# Mutating a nanobody against a Listeria DUF2187 protein

The target was a DUF2187 domain-containing protein from Listeria booriae, possibly a single domain of the full protein. Its modelled binding site combined a loop-rich N-terminal stretch, short helical segments and a strand near the C-terminus.

Target sequence: MSNTIRNLNMMELNNNKRDNPKQKGKIDTKVVWERDGKKYEGHIEKFYERSALIAIDENIQRQHKAPAKTVVSFKNYAVVKQSS

Starting nanobody (VHH): QVKLQESGGGLVQPGESLTLSCAVSVRPDLDYTIGWYRQAPGKQREMVASISKSGSTDYLDSVKGRFTVSRDNTKNTVKLQMNSLKPEDTAIYYCNAQVLDDGTLTLYWGQGTQVTVSS

Computed backbone of the complex, before any changes:
Amino acid sequence: MSNTIRNLNMMELNNNKRDNPKQKGKIDTKVVWERDGKKYEGHIEKFYERSALIAIDENIQRQHKAPAKTVVSFKNYAVVKQSS
Amino acid sequence: QVKLQESGGGLVQPGESLTLSCAVSVRPDLDYTIGWYRQAPGKQREMVASISKSGSTDYLDSVKGRFTVSRDNTKNTVKLQMNSLKPEDTAIYYCNAQVLDDGTLTLYWGQGTQVTVSS
């Protein structure tokens, strides 16, 4: 479903991400991250060696006056998973 | 496993109040945020209010000043106080848990509770 999920609390990401994490998620996986105290949501468009190109959700772009896409290191985003 | 159970929905007149409750159980060592979402017929589900484990809150602009989310420190409950209800607040309201574990944010959903504000 087109996402209406806001306020995913990325500020509470566990410090355990200090390990050098591998690629997580796949193309179109919904992800969340925090930058400069602002919470972002988007989906993975492409992988690089240690990061992913994220297409930022339109509502988040408008909310934060953010660009359509940004690059986020694997250790800095969380993948979003729905419980069945 | 996370379990969620909403209660408190009903039929009210415009201007009246309702309190929704969400009984939620999450492992105490995990970080989480509890959200209230709503879905009106023909619309997408939208976030209404949220409260983090640490107590930080956020609100949809159209409900600010009318709705208050809070946590009962003596129970595993999150409440949504809805004041000055309007017909446009009519929706199924869902409790949602957003549980962070090792780089994965897992979303859990309750079954929903109907709120109807008659005109």

All structures and binding effects here were predicted by computer, and none was measured in an experiment. Residues are numbered sequentially along each chain, without an antibody numbering scheme.

In the starting model, the nanobody's third binding loop, CDR3, lay alongside the target's strand. Binder residues Gly103, Leu105 and Leu107 formed backbone hydrogen bonds with target Val79, Lys81 and Ser83, as neighbouring strands do in a sheet. CDR1 and CDR2 met the target's N-terminal region. Each round applied a mutation to the running best, initially this starting design.

## Round 1: p.Asp31Asn

With p.Asp31Asn in CDR1, the design ranked higher and became the running best. The aspartate had rested against target Glu12, putting negative charges close together. Asparagine, similar in size but neutral, hydrogen-bonded to the backbone of target Asn9, while binder Ser56 gained a hydrogen bond to target Asn7. Exchanging repulsion for hydrogen bonding probably explained the gain.

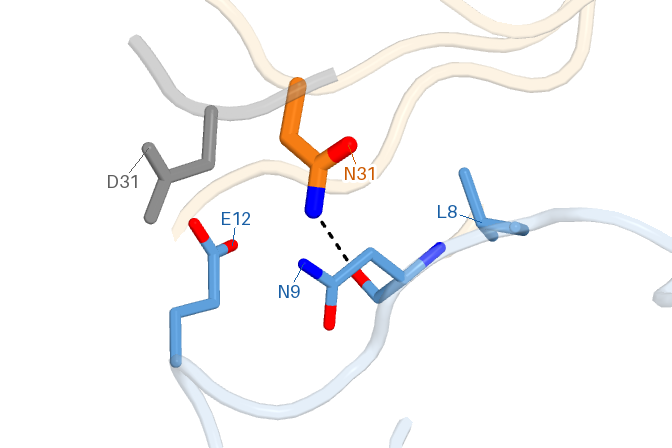
The p.Asp31Asn site, with the old side chain in gray, the new one in orange and target Leu8, Asn9 and Glu12 in blue. Here and below, any dashes link polar atoms that lie close in one sampled model; the text goes by what most predictions agree on, which may be fewer bonds.

## Round 2: p.Gly103Arg

Predicted binding was far stronger after p.Gly103Arg in CDR3, and the mutation was kept. Glycine had offered only backbone pairing with target Val79. Arginine preserved this, laid its long side chain against target Leu13, Lys24 and Lys75, and hydrogen-bonded to the backbone of target Lys22 and Phe74. Elsewhere, binder Asn31 and Asp102 gained hydrogen bonds to target Glu12 and Lys24, respectively.

The new positive charge sat near target Arg18 and Lys24, which are also positive. The added packing and hydrogen bonds apparently outweighed that repulsion.

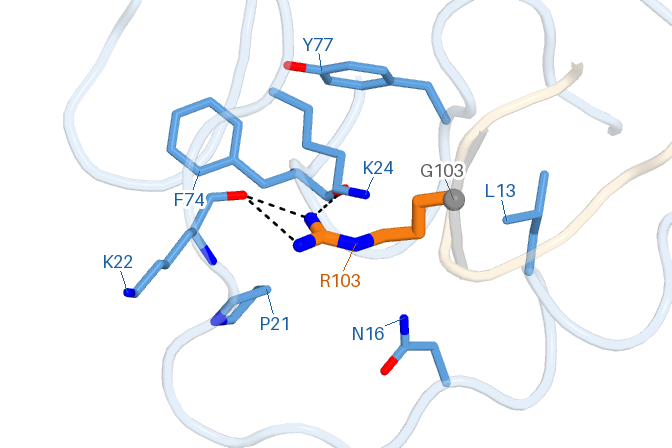
The p.Gly103Arg site among target Leu13, Lys22, Lys24 and Phe74.

## Round 3: p.Gln98Arg

The CDR3 mutation p.Gln98Arg was predicted to improve binding and joined the running best. Glutamine had leaned against target Thr4. Arginine kept that contact and added hydrogen bonds to the backbone of target Thr4 and Arg6. Loops often leave backbone carbonyls exposed, and arginine is a good donor to them, which may have more than repaid the packing lost by binder Thr33 and Leu105.

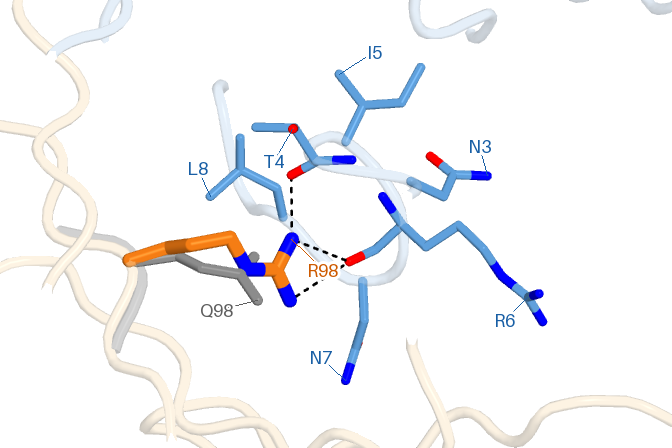
A view of p.Gln98Arg beside target residues Asn3 to Leu8.

## Round 4: p.Arg98Asp

At the same position, p.Arg98Asp ranked far lower, so Arg98 stayed. Aspartate only grazed target Leu8, and the hydrogen bonds to target Thr4 and Arg6 disappeared. Binder Ser56 also lost its bonds to target Asn7, and binder Asp58 its salt bridge to target Arg6. A short side chain unable to donate hydrogen bonds seemed to loosen the hold on this whole loop.

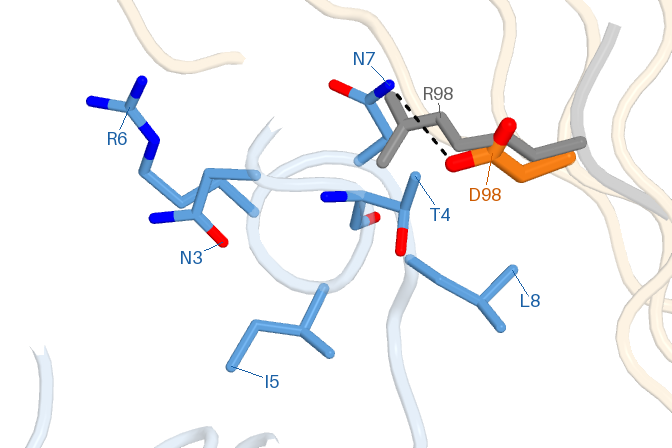
The p.Arg98Asp site with target Thr4, Arg6, Asn7 and Leu8.

## Round 5: p.Leu105Trp

Introducing p.Leu105Trp into CDR3 made predicted binding far weaker, and it was discarded. Leucine had nestled against target Leu8 and Val80 while its backbone paired with target Val79 and Lys81. The variant could not be placed reliably, so its contacts were unknown. Tryptophan may have been too bulky for the space between the target's loop and strand.

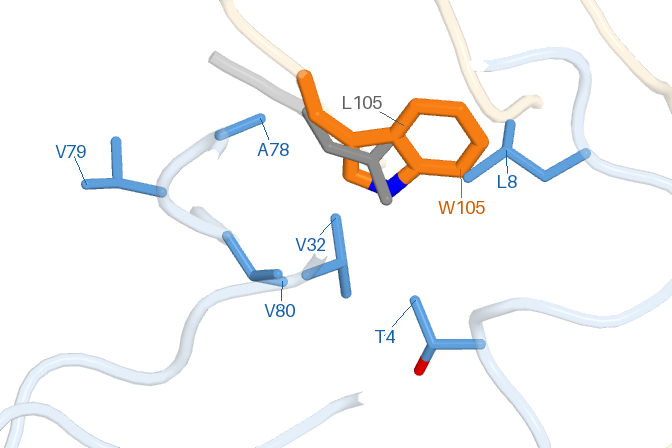
The p.Leu105Trp variant overlaid on the earlier design's pose, near target Leu8, Val32 and Val80.

## Round 6: p.Leu100Asn

The design carrying p.Leu100Asn, also in CDR3, ranked far below the running best and was dropped. Leucine had contacted target Met10 and Glu12, whereas the asparagine variant had no dependable binding arrangement. A polar amide was plausibly a poor substitute against methionine and the carbon portion of glutamate.

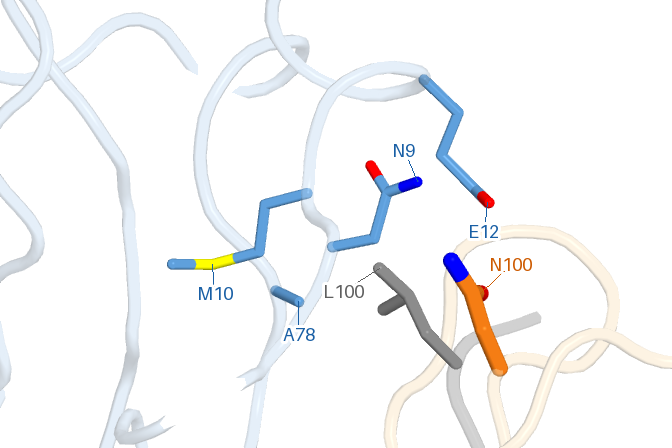
The p.Leu100Asn variant overlaid on the earlier design's pose, beside target Asn9, Met10 and Glu12.

## Round 7: p.Ser50Gln

In CDR2, p.Ser50Gln was predicted to impair binding and was not kept. Serine had hydrogen-bonded to target Asn7 through both backbone and side chain. Glutamine instead lay against target Arg6 and Asn7 and bonded to the backbone of Arg6. Binder Asp58 lost contact with target Asn7, and binder Tyr59 lost its bond to target Arg6, suggesting that the longer side chain disturbed a closely fitted polar network.

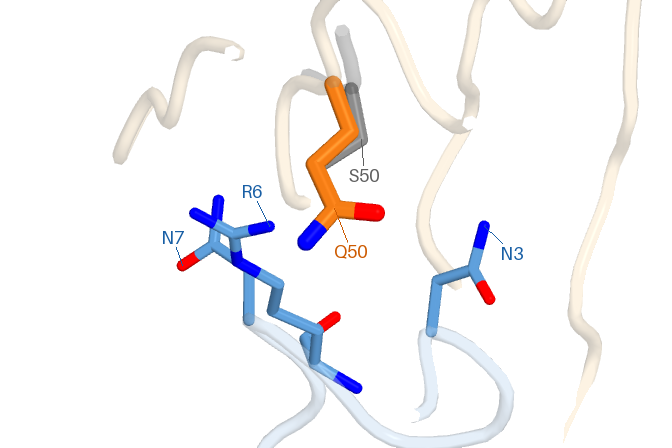
The p.Ser50Gln site with target Asn3, Arg6 and Asn7.

## Round 8: p.Thr33Ile

Predicted binding was weaker with p.Thr33Ile in CDR1, so threonine remained. Its hydroxyl had hydrogen-bonded to the backbone of target Asn7. Isoleucine, which has no hydroxyl, simply rested against target Asn7 and Leu8, and binder Leu100 lost touch with target Met10. The hydrogen bond appeared to be worth more than the extra nonpolar contact.

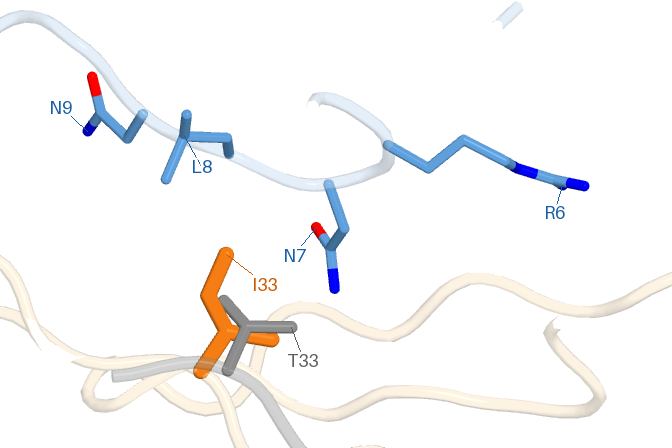
A view of p.Thr33Ile next to target residues Arg6 to Asn9.

## Round 9: p.Arg103Asp

Reversing a CDR3 charge with p.Arg103Asp gave a design that ranked far lower and was rejected. Aspartate kept the backbone pairing with target Val79 and even formed salt bridges with target Arg18 and Lys24. However, it gave up arginine's contacts with target Leu13 and Lys75 and its bonds to the backbone of target Lys22 and Phe74. Neighbouring binder Asp102 also lost its hold on target Lys24, pairing with target Lys17 instead. Reach and hydrogen bonding seemed to matter more here than complementary charge.

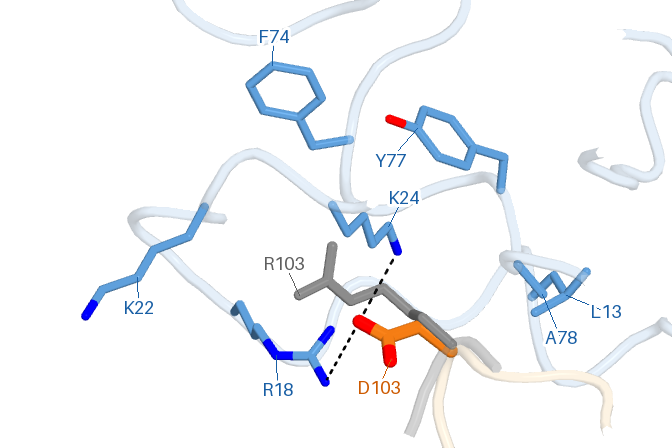
The p.Arg103Asp site among target Leu13, Arg18, Lys22, Lys24 and Phe74.

## Round 10: p.Leu107Asp

Near the end of CDR3, p.Leu107Asp was predicted to impair binding severely and was set aside. Leucine had covered target Val80 and Gln82 while pairing with the backbone of target Lys81 and Ser83. The variant's position on the target was uncertain, but burying a charge beside a valine would probably be costly.

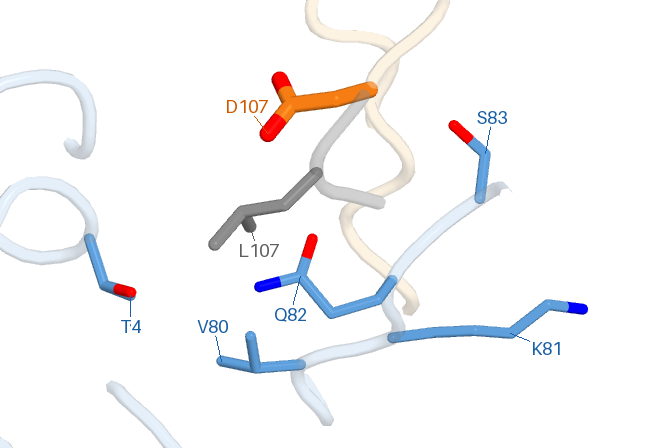
The p.Leu107Asp site alongside target Thr4 and Val80 to Ser83.

## Round 11: p.Leu100Arg

With p.Leu100Arg in CDR3, predicted binding was far weaker, and the running best stood. No trustworthy model emerged to show what replaced leucine's contacts with target Met10 and Glu12. Although arginine could in principle pair with that glutamate, this result and the asparagine result together suggested a preference for a nonpolar side chain.

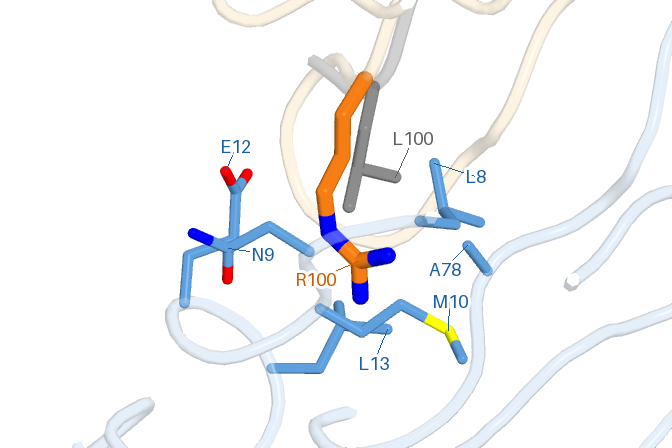
The p.Leu100Arg variant overlaid on the earlier design's pose, near target Met10, Glu12 and Leu13.

## Round 12: p.Thr104Ile

The CDR3 mutation p.Thr104Ile left predicted binding about the same and was not adopted. Both side chains touched target Val79 and Lys81. Binder Arg103 gained packing against target Phe74, while binder Asp102 lost a hydrogen bond to target Lys24. Threonine and isoleucine both branch close to the backbone and suit strands, which may explain the tolerance.

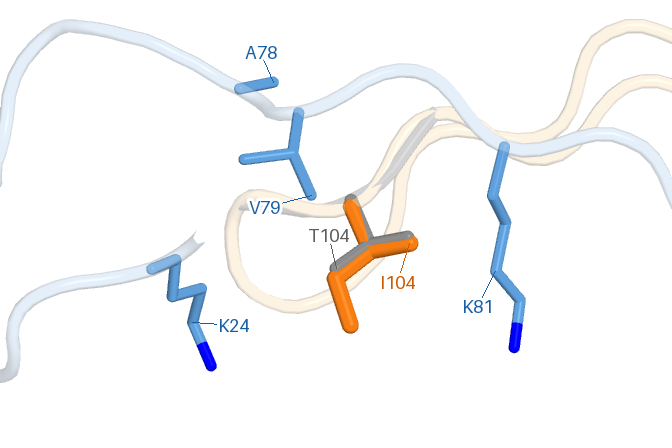
A view of p.Thr104Ile with target Lys24, Val79 and Lys81.

## Round 13: p.Leu105Tyr

The p.Leu105Tyr variant ranked far lower, leaving leucine in this CDR3 position. Leucine's fit against target Leu8 and Val80 gave way to a complex too uncertain to interpret. As with tryptophan, a large, rigid ring may not have fitted without disturbing the backbone pairing.

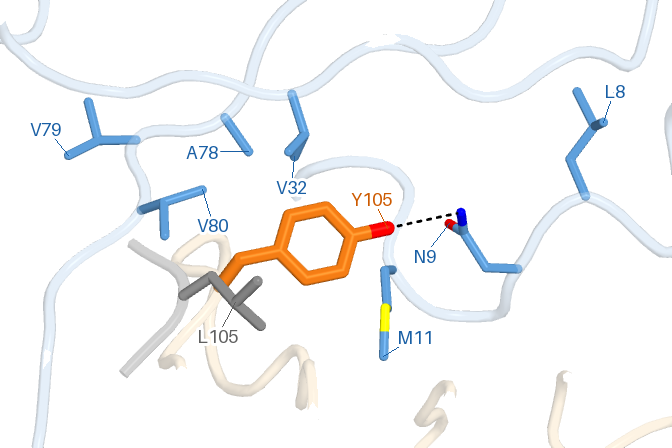
The p.Leu105Tyr site with target Leu8, Val32, Val79 and Val80.

## Round 14: p.Leu107Ile

After p.Leu107Ile in CDR3, the design ranked about level with the running best, which kept its leucine. Isoleucine reproduced the contacts with target Val80 and Gln82 and the backbone pairing with target Lys81 and Ser83. Binder Arg103 lost contact with target Leu13 at no evident cost. Set beside the aspartate result, this suggested that hydrophobic character mattered more than exact branching.

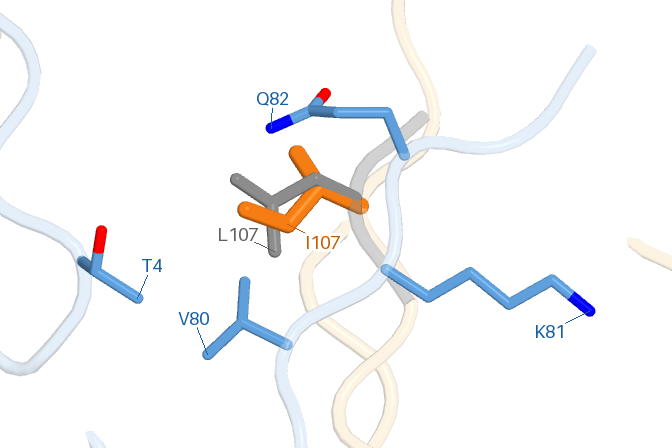
The p.Leu107Ile site beside target Thr4, Val80, Lys81 and Gln82.

## Round 15: p.Asp102Trp

Predicted binding became far weaker with p.Asp102Trp in CDR3, and the mutation was discarded. Aspartate had held target Lys24 through a salt bridge and a hydrogen bond from its own backbone. Tryptophan merely brushed target Glu12, Leu13 and Asp19, and binder Arg103 lost its contacts with target Leu13 and Lys22. The aspartate may have both offset the lysine's charge and helped position the adjacent arginine.

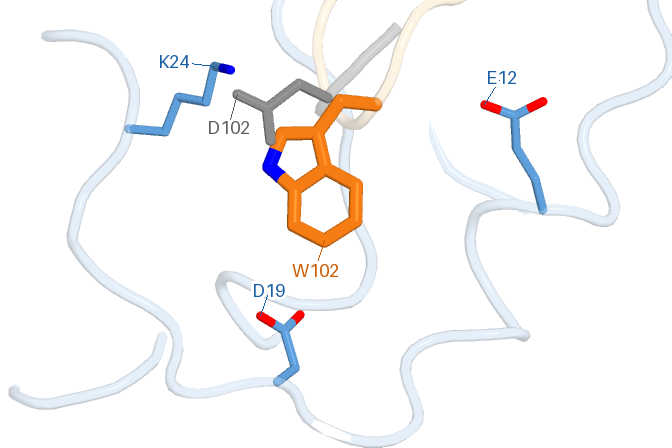
A view of p.Asp102Trp with target Glu12, Asp19 and Lys24.

## Round 16: p.Leu105Met

The CDR3 mutation p.Leu105Met ranked far lower and was not carried forward. Methionine retained the backbone pairing and the contact with target Leu8, but touched target Val32 in place of Val80. Binder Arg103 also lost contact with target Leu13. These modest shifts did not fully explain so large a drop, though leucine's compact, branched shape may have filled the space better than a linear chain or a ring.

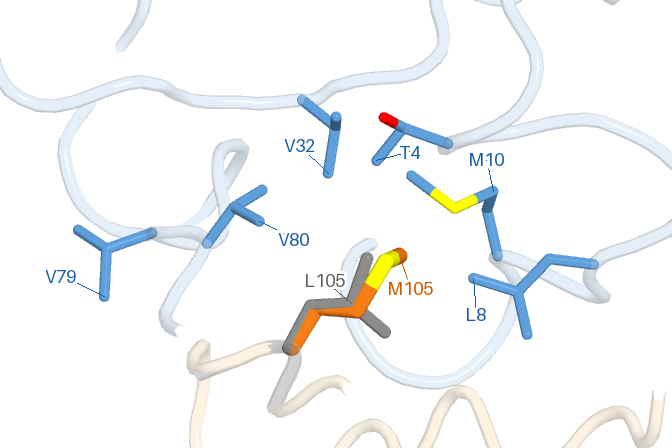
The p.Leu105Met site among target Leu8, Val32, Val79 and Val80.

## The final design: p.Asp31Asn + p.Gln98Arg + p.Gly103Arg

The best design overall carried p.Asp31Asn + p.Gln98Arg + p.Gly103Arg. It ranked far higher than the starting nanobody, and its interface was predicted with confidence.

Final sequence: QVKLQESGGGLVQPGESLTLSCAVSVRPDLNYTIGWYRQAPGKQREMVASISKSGSTDYLDSVKGRFTVSRDNTKNTVKLQMNSLKPEDTAIYYCNARVLDDRTLTLYWGQGTQVTVSS

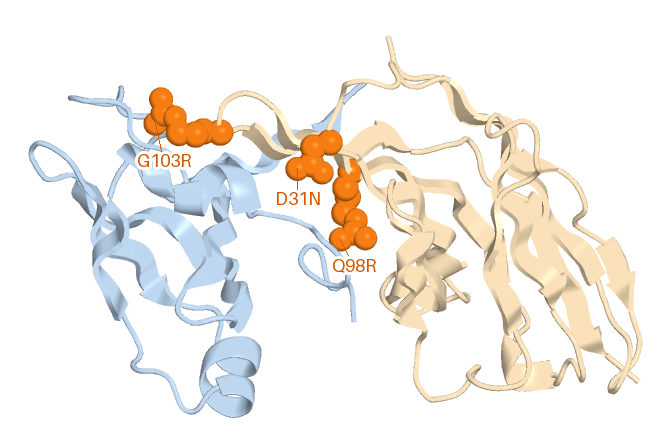
The whole final complex, with the target in pale blue, the binder in pale orange and side chains that differ from the start as orange spheres.

## What this target wants from a binder

The predictions favored a CDR3 that paired with the target's strand from Val79 to Ser83, supported by medium-sized hydrophobic side chains. Binder position 105 preferred leucine to methionine or the aromatics tried, position 107 accepted leucine or isoleucine but not aspartate, and position 100 preferred leucine to asparagine or arginine. Position 104 tolerated either threonine or isoleucine.

Around that core, the predictions favored hydrogen-bond donors facing the target's backbone, notably arginines at binder positions 98 and 103, along with an aspartate at 102 to pair with target Lys24. Small hydroxyl-bearing residues at binder positions 33 and 50 suited target Asn7, and neutral asparagine at 31 suited target Glu12.

The changes to avoid, by these predictions, were acidic side chains at binder positions 31, 98, 103 and 107, and extra bulk at 33, 50, 102 and 105. Charge matching alone was an unreliable guide, since new salt bridges at position 103 did not appear to compensate for lost packing and hydrogen bonds.